Reading an antibody interface on a transposase domain

The binder covers a mostly helical surface of the transposase InsH N-terminal domain-containing protein from Eubacteriales. Aromatic and aliphatic side chains lie there among lysines, arginines and an adjoining loop. All structures and outcomes here are computed predictions, not experimental measurements.

Target: MYSIDNQLKIEDFIFPYGELNQNNRWVKLTKIIPWNKFEARYAQKFINNGRPLKPFRIVLGSLIIKQKLNYSDRDTVEAIAENPYLQYFIGLKEFQH

Starting antibody Fv: VH: EVQLVESGPSLVKPSQTLSLTCSVTGDQRLLLAVNWIRKFPGNKLEFMGYIDPYGYLSYKPSLKSRISITRDTSKNQYFLQLNSVTAEDTATYYCARNLIDLGIFEIFIAYWGQGTSVTVSS VL: DIQMTQTTSSLSASLGDGITISCRASQDIKNDLNWYQQKPDGTVKLLIYYASNLNSGVPSRFSGSGSGTDYSLTISNLEQEDIATYFCQQDNYAPWTFGGGTKLEIK

The predicted pose of the binder on its target:
């Protein structure tokens, strides 16, 4: 189970084009969301005798972004691809092109 | 809006393999799991199994030796195979998709296809 | 497997009446209970999830209640379109299981 102490800090997120702002709204929101509780709830329902569930964070984070921005699935995926703060929000540790 | 459509044969002979396809439109990446559910004559419902967004499977134990659920994510299609069928497998087959309520963080089966009727008979 | 019991298989009621459909689980399912409506044409709609949450687009005359092992679906002010079979379903522990259904007829 993840804890608040295991949450990646924004300064440790690998971004090659400059420094990222700690006051960004998605960085702040990352600290508020109880990711471990949500991932544990998912695992309770969908893990039986199978392999341990990998981080649900990408799916959950994408759904939160979609709802908060009122985007389509396509626009959500495009926004995440373009925005390092959204990539951080969904639990990536390094900016992906 | 998510739509699910089941397709496949309406008649299958005993001992053969039943193969069904679920085609999902309207939301290709952000839904949780796809479930196969069947309704027997007499209106009893049976969950058969699911495949989640990561490809993890869960099958009803009584079906585990005969069932296979797979997917083609590029076509947003999900497949059910049920081997060695008998007349007891005559049913209407549904695929159904989970959603999440982010306000209370709860996950539930929300969208059902129209169902496809399958008869197993000689 | 968790057994879900709807002891009433059929109900008959008049337009404008209220009815309650009961569902019992063989063990505590911690509010992981959903209610589905199956129309005569075979289409299935989600009414209630997590015991008491009304699904979007469902009329407010539908409500869900209960906890632990005992749950209920209440339909007030019955309308002709409510002719259907109603199923409870647990999703606390796989495999998901359904009640036997309650068929509603309107006199």
């Amino acid at each position: 189970m993840y804890s608040i102490d295991n949450q990646l800090k924004i300064e440790d997120f690998i971004f090659p084009y400059g420094e990222l702002n700690q006051n960004n709204r998605w960085v702040k929101l990352t600290k508020i969301i109880p990711w471990n509780k949500f991932e544990a709830r998912y695992a309770q329902k969908f893990i039986n005798n199978g392999r341990p569930l990998k981080p649900f964070r990408i799916v959950l984070g994408s759904l939160i972004i979609k709802q908060k921005l009122n985007y389509s699935d396509r626009d959500t995926v495009e926004a995440i691809a373009e925005n390092p703060y959204l990539q951080y929000f969904i639990g990536l540790k390094e900016f992906q092109h | 809006e998510v739509q699910l459509v089941e397709s496949g044969p309406s008649l299958v002979k005993p001992s053969q393999t039943l193969s069904l396809t679920c085609s999902v439109t309207g939301d290709q990446r952000l839904l949780l799991a796809v479930n196969w559910i069947r309704k027997f004559p007499g209106n009893k419902l049976e969950f058969m199994g699911y495949i989640d967004p990561y490809g993890y499977l869960s099958y009803k134990p009584s079906l585990k030796s005969r069932i296979s659920i797979t997917r083609d994510t590029s076509k947003n299609q999900y497949f059910l195979q049920l081997n060695s069928v008998t007349a007891e497998d005559t049913a209407t087959y549904y695929c159904a998709r989970n959603l999440i309520d982010l306000g209370i963080f709860e996950i539930f089966i929300a969208y059902w296809g129209q169902g496809t009727s399958v008869t197993v008979s000689s | 497997d968790i057994q879900m019991t709807q002891t009433t298989s059929s109900l008959s009621a008049s337009l404008g009446d209220g009815i309650t459909i009961s569902c019992r689980a063989s063990q505590d399912i911690k509010n992981d209970l959903n209610w589905y409506q199956q129309k005569p044409d075979g289409t299935v709609k989600l009414l209630i999830y997590y015991a008491s949450n009304l699904n979007s687009g469902v009329p407010s005359r539908f409500s869900g209640s209960g906890s632990g092992t005992d749950y209920s679906l209440t339909i007030s002010n019955l309308e002709q379109e409510d002719i259907a079979t109603y199923f409870c379903q647990q999703d606390n522990y796989a495999p998901w299981t359904f009640g036997g259904g309650t068929k509603l007829e309107i006199k």

HC and LC mark residues of the antibody's heavy and light chains, and unmarked residues are the target's. Numbering is sequential along each chain. Each variant is built on and compared with the working design, the best one so far.

Problem: What does LC Trp96Gln do in CDR-L3?

Solution: It is expected to hurt, so it is dropped. The indole rests against Lys45 and Phe46, while glutamine holds no steady contact, suggesting that this spot favors a broad nonpolar face. Elsewhere, two salt bridges go and one forms.

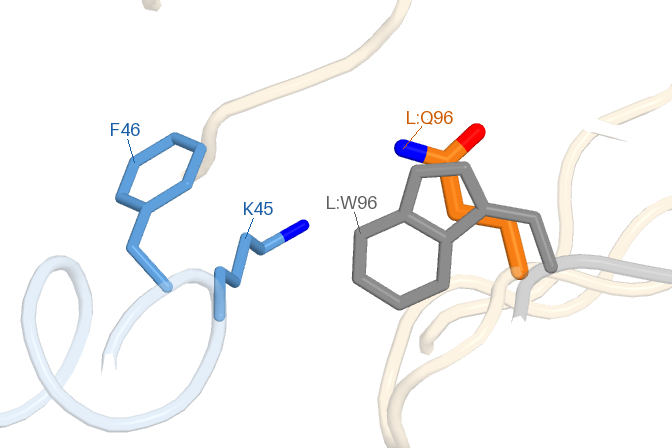
LC Trp96Gln beside Lys45 and Phe46, with the old side chain gray, the new one orange and target residues blue. Each close-up shows one of several predicted models, with close polar atoms joined by dashes; some don't hold up in repeat predictions, and the text doesn't count them.

Problem: How does HC Phe105Ile fare in CDR-H3?

Solution: It is predicted to be severely damaging and is set aside. The ring touches Phe38, Arg41, Phe56 and Leu60, and with isoleucine the antibody cannot be placed reliably. In this setting, the shorter side chain may leave that patch underfilled.

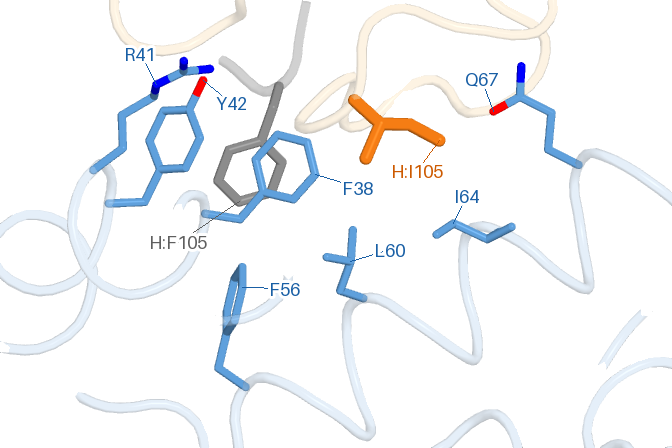
HC Phe105Ile near Phe38, Arg41, Phe56 and Leu60.

Problem: What follows from HC Tyr56Ile in CDR-H2?

Solution: It is predicted to be tolerated, with no real gain, so tyrosine stays. Contact moves from Arg51 and Leu53 to Ile47, and HC Arg29 reaches Val77. One set of packing contacts seems to substitute for another.

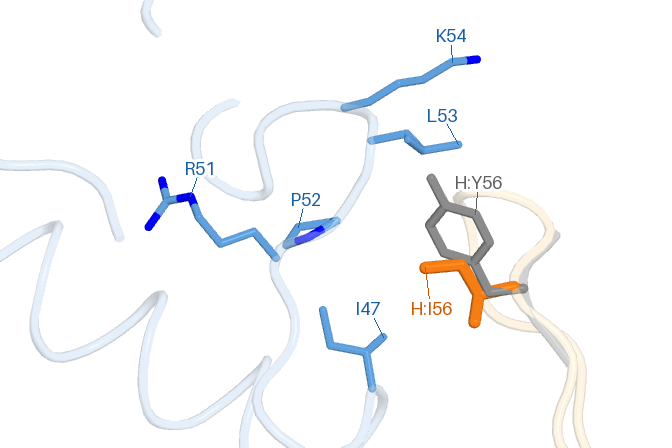
HC Tyr56Ile near Ile47, Arg51 and Leu53.

Problem: What is the effect of HC Asp52Glu in CDR-H2?

Solution: It is computed to be favorable and enters the working design. Glutamate keeps the hydrogen bond to Tyr42, also leans against that residue, and adds a salt bridge to Arg51. The extra methylene probably brings the charge within reach. HC Leu32 gains contact with Val59, though HC Tyr54 loses its hydrogen bond to the Pro55 backbone.

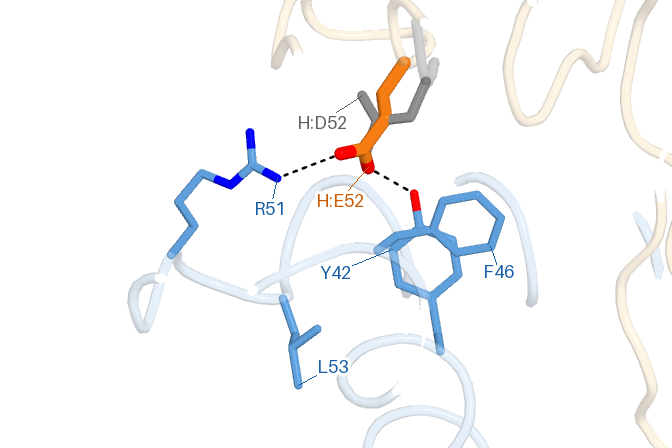
HC Asp52Glu with Tyr42 and Arg51.

Problem: How does HC Ile100Leu compare in CDR-H3?

Solution: It is far inferior by the score, so isoleucine stays. The original only grazes Leu60 and Leu63, yet leucine yields no dependable complex. Such light contacts do not explain the result; branching may matter for the loop's shape.

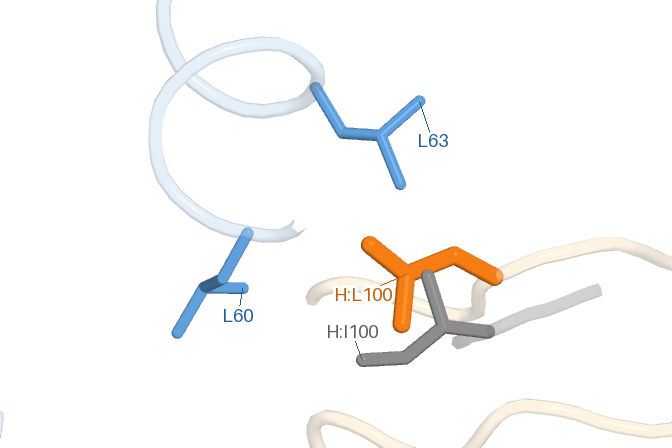
HC Ile100Leu near Leu60 and Leu63.

Problem: What happens with HC Tyr54Thr, HC Glu106Arg and LC Tyr50Phe together?

Solution: The set is expected to reduce affinity sharply and is dropped. Beforehand, HC Tyr54 lies against Pro55, HC Glu106 pairs with Arg41 and Lys45, and LC Tyr50 in CDR-L2 brushes Arg41. No trustworthy model results. Arginine facing two positive residues is a plausible cause, but it is not tested alone.

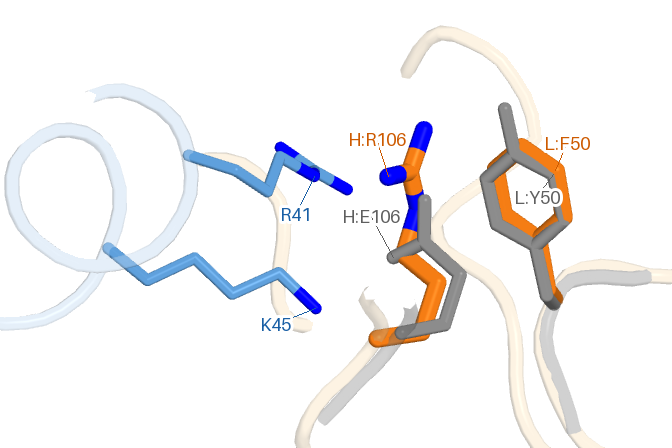
HC Glu106Arg and LC Tyr50Phe near Arg41 and Lys45, overlaid on the earlier pose.

Problem: What comes of HC Leu30Ser, HC Leu57Tyr and HC Leu102Tyr, one in each heavy-chain CDR?

Solution: They are computed to be highly unfavorable and are not kept. HC Leu30 nestles among Ser62, Leu63, Lys66, Asp73 and Thr76, HC Leu102 meets Leu63, Ile64 and Gln67, and HC Leu57 has no lasting contact. The variant's placement is uncertain. Serine may leave a gap, or tyrosine may crowd the helix.

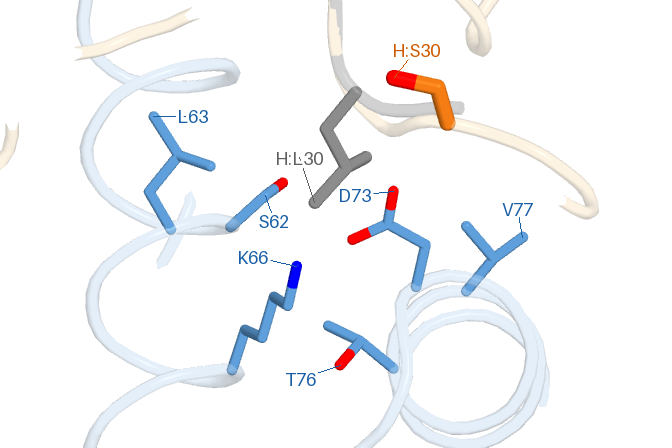
HC Leu30Ser among Ser62, Leu63, Lys66, Asp73 and Thr76.

Problem: How do HC Leu102Ile, HC Phe105Asn and LC Asp32Glu fare?

Solution: Together they are expected to hurt badly, and the working design stands. The heavy-chain originals cover the patch around Phe38 and Leu63, while LC Asp32 in CDR-L1 forms a salt bridge with Arg41. No credible arrangement emerges. Polar asparagine may suit the greasy patch poorly, though any of the changes could contribute.

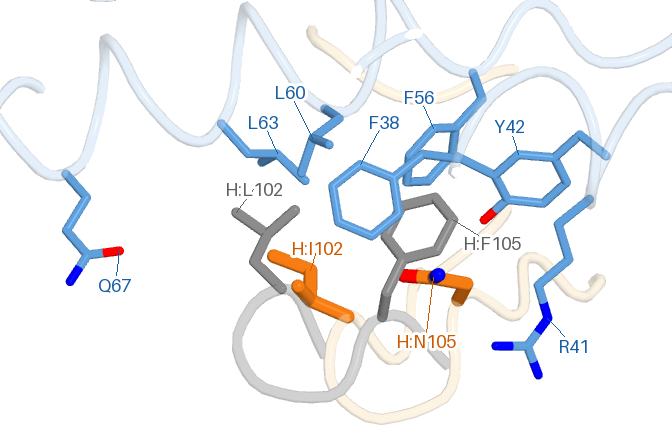
HC Phe105Asn and HC Leu102Ile near Phe38, Phe56, Leu63 and Gln67.

Problem: What do HC Asp27Pro, HC Leu30Phe and HC Asn98Tyr do?

Solution: The trio is predicted to be very damaging and is discarded. Proline loses the faint contacts around Asp73, and phenylalanine merely skims Leu63 where leucine fitted snugly. Tyrosine at HC 98 in CDR-H3 engages Phe46 more fully, but apparently cannot offset the losses in CDR-H1.

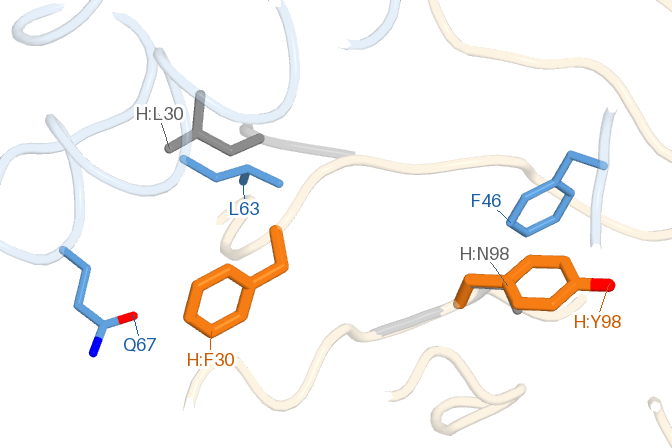
HC Leu30Phe and HC Asn98Tyr near Phe46, Leu63 and Gln67, with the old binder overlaid on the new pose.

Problem: What is the result of HC Leu31Gln, HC Leu57Glu and HC Phe105Ile?

Solution: The combination is expected to enhance affinity and becomes the working design. Isoleucine keeps Phe38 and Arg41 and trades Phe56 and Leu60 for Lys37. Glutamine grazes Val59 as leucine did, glutamate comes lightly against positive Arg51, and HC Asp27 settles against Arg74. No single change can take the credit. Since HC Phe105Ile scores so poorly in the starting design, its effect appears to depend on the rest of the sequence, which now also includes HC Glu52.

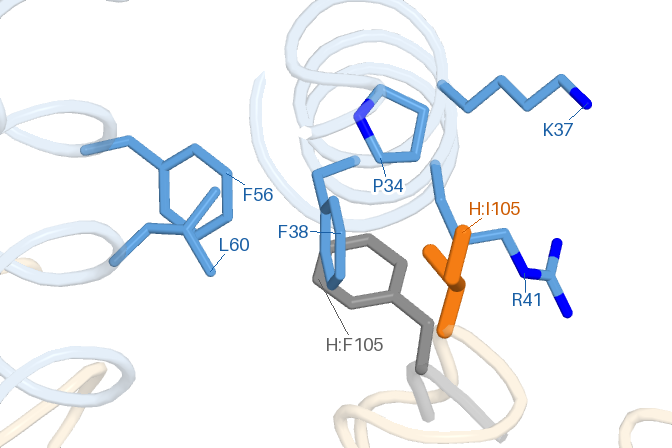
HC Phe105Ile near Lys37, Phe38, Arg41, Phe56 and Leu60.

Problem: What does HC Ser58Thr do in CDR-H2?

Solution: It is computed to be strongly unfavorable, so serine remains. Serine has no steady target contact, yet the added methyl leaves the binding mode unresolved. The contacts offer no explanation.

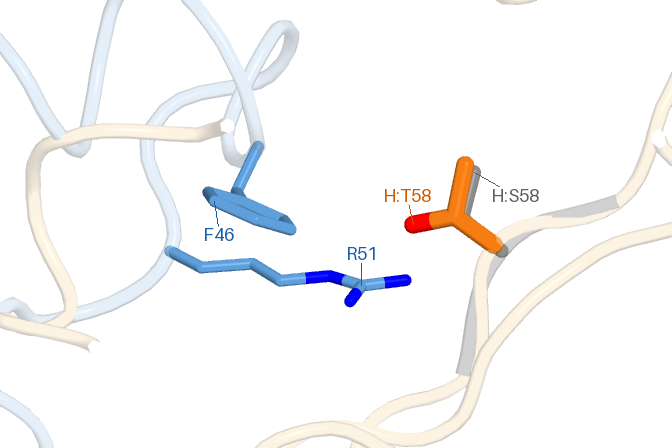
HC Ser58Thr near Phe46 and Arg51, overlaid on the earlier pose.

Problem: How do HC Asn98Ser, HC Glu106Asp and LC Ala94Gln compare?

Solution: This variant is much inferior by the score and is dropped. Aspartate keeps the salt bridges to Arg41 and Lys45, serine loses a light touch on Phe46, and glutamine in CDR-L3 brushes Phe46 and Asn49 as well as Lys45. The antibody shifts, and CDR-H1 loses contacts with Ser62, Asp73 and Arg74. Keeping the charge pairs appears insufficient.

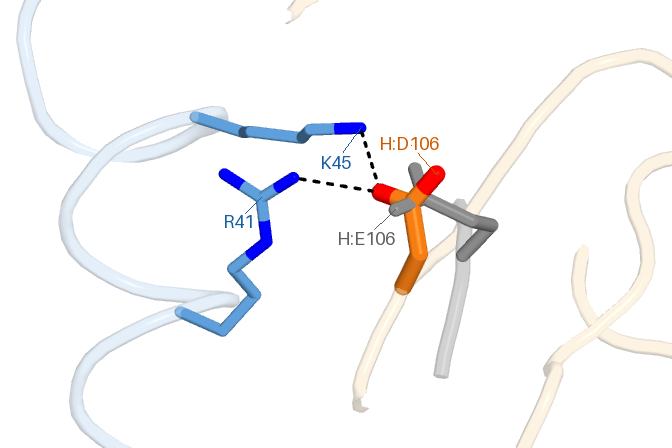
HC Glu106Asp with Arg41 and Lys45.

Problem: What follows from HC Tyr50Gln, HC Leu102Thr and HC Ile107Val?

Solution: They are expected to reduce affinity greatly and are not adopted. HC Tyr50 in CDR-H2 contacts Phe46, and HC Leu102 now meets Phe38, Ile64 and Gln67. HC Ile107 in CDR-H3 sits among Tyr42, Phe46 and Phe56, its backbone hydrogen-bonded to Lys45. The variant gives no reliable fit, perhaps because every change removes nonpolar surface.

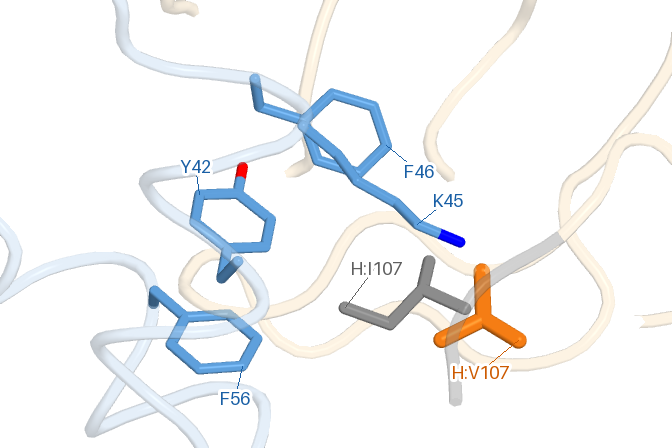
HC Ile107Val near Tyr42, Lys45, Phe46 and Phe56, overlaid on the earlier pose.

Problem: What is the effect of HC Pro53Val in CDR-H2?

Solution: It is computed to be unfavorable, so proline stays. Valine keeps Val59 and adds packing and a backbone hydrogen bond with Tyr42, while HC Tyr54 gains Tyr42 and Lys54. However, CDR-H1 lets go of Arg74 and Val77, and HC Glu106 loses its bridge to Lys45. These distant losses may outweigh the local gains.

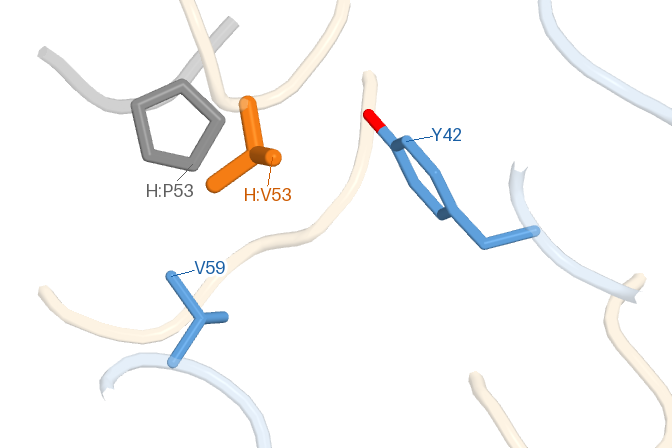
HC Pro53Val with Tyr42 and Val59.

Problem: How does HC Leu32Ile fare in CDR-H1?

Solution: It is predicted to be heavily damaging and is discarded. Leucine rests on Phe56, whereas its isomer cannot be positioned with confidence. Branching nearer the backbone may spoil the fit despite equal size.

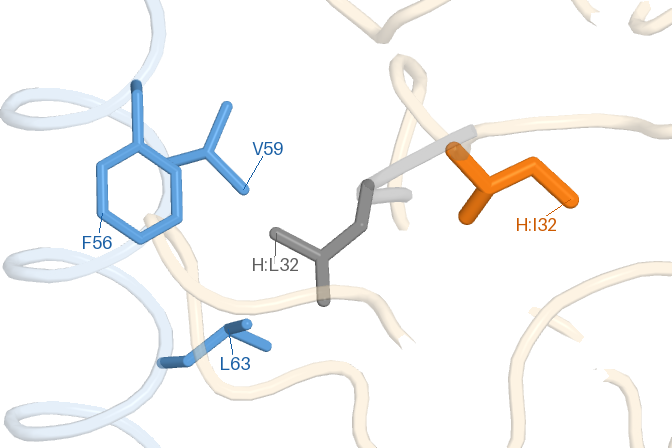
HC Leu32Ile near Phe56, Val59 and Leu63, overlaid on the earlier pose.

Problem: What happens with HC Gln28Met, HC Tyr50His and HC Tyr56Thr?

Solution: They are expected to hurt greatly and are left out. Methionine swaps a faint touch on Asp73 for one on Lys66, histidine still meets Phe46, and threonine only skims Arg51 and Pro52, where tyrosine lay firmly. The antibody moves, gaining some contacts but losing ones with Asp73, Arg74 and Val77, which may explain the decline.

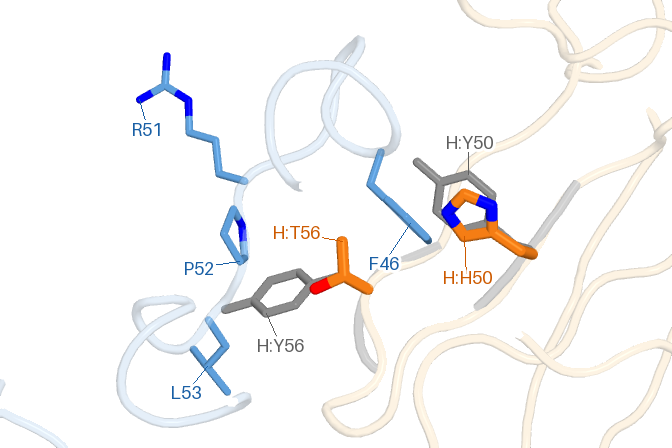
HC Tyr56Thr and HC Tyr50His near Phe46, Arg51 and Pro52, with the old binder overlaid on the new pose.

Problem: What do HC Tyr56Asp, HC Ile100Lys and LC Tyr50Phe do?

Solution: By the score they are far inferior, and none is kept. The originals contact Arg51 and Pro52, Phe38, and, lightly, Arg41, respectively. No convincing complex is obtained. Putting charges in place of packing side chains may be costly, though the causes cannot be separated.

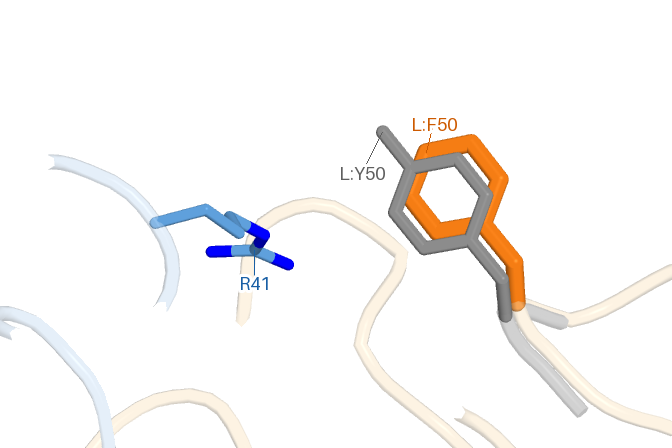
LC Tyr50Phe near Arg41, overlaid on the earlier pose.

Problem: What comes of HC Tyr50Asn?

Solution: It is expected to reduce affinity steeply, so tyrosine remains. The ring lies against Phe46, and asparagine leaves the pose in doubt. Together with the glutamine and histidine variants, this suggests a preference for a large aromatic face.

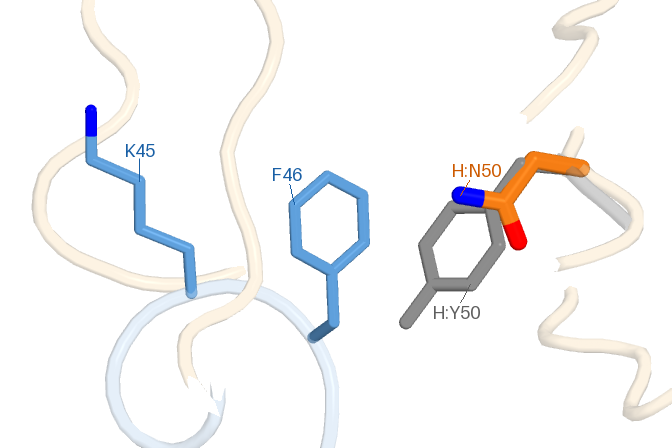
HC Tyr50Asn near Lys45 and Phe46, overlaid on the earlier pose.

The best design overall carries HC Leu31Gln, HC Asp52Glu, HC Leu57Glu and HC Phe105Ile. It is far superior to the start by the score, although its modelled interface is only moderately certain.

Final design: VH: EVQLVESGPSLVKPSQTLSLTCSVTGDQRLQLAVNWIRKFPGNKLEFMGYIEPYGYESYKPSLKSRISITRDTSKNQYFLQLNSVTAEDTATYYCARNLIDLGIIEIFIAYWGQGTSVTVSS VL: DIQMTQTTSSLSASLGDGITISCRASQDIKNDLNWYQQKPDGTVKLLIYYASNLNSGVPSRFSGSGSGTDYSLTISNLEQEDIATYFCQQDNYAPWTFGGGTKLEIK

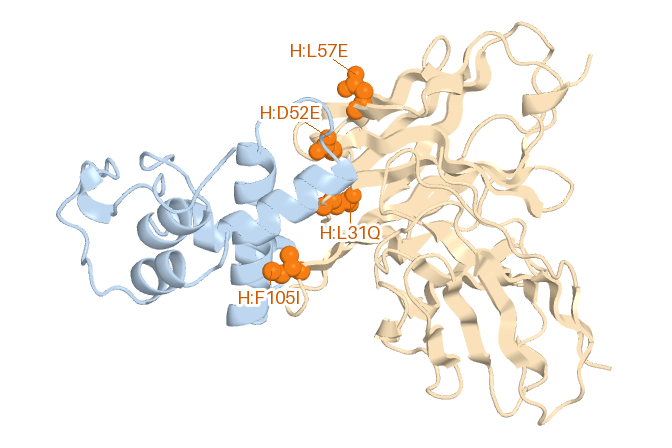
The final complex, with the target pale blue, the binder pale orange and side chains that differ from the start as orange spheres.

The predictions favor nonpolar cover for the target's hydrophobic residues: HC Tyr50 and LC Trp96 on Phe46, HC Ile107 among Tyr42, Phe46 and Phe56, HC Leu32 on Phe56, and HC Leu30 beside Leu63. HC Ile100, HC Leu102 and HC Ile105 gather around Phe38, with the choice at HC 105 depending on context. They also favor acids facing the positive residues: HC Glu52 long enough to reach Arg51, HC Glu106 at Arg41 and Lys45, LC Asp32 at Arg41, and LC Asp91 at Lys45.

They disfavor smaller polar replacements for the rings on Phe46, and even subtle swaps at HC 32, HC 58 and HC 100. More tentatively, they argue against a positive charge at HC 106, and against changes that win local contacts while loosening the hold of CDR-H1 around Asp73 and Arg74.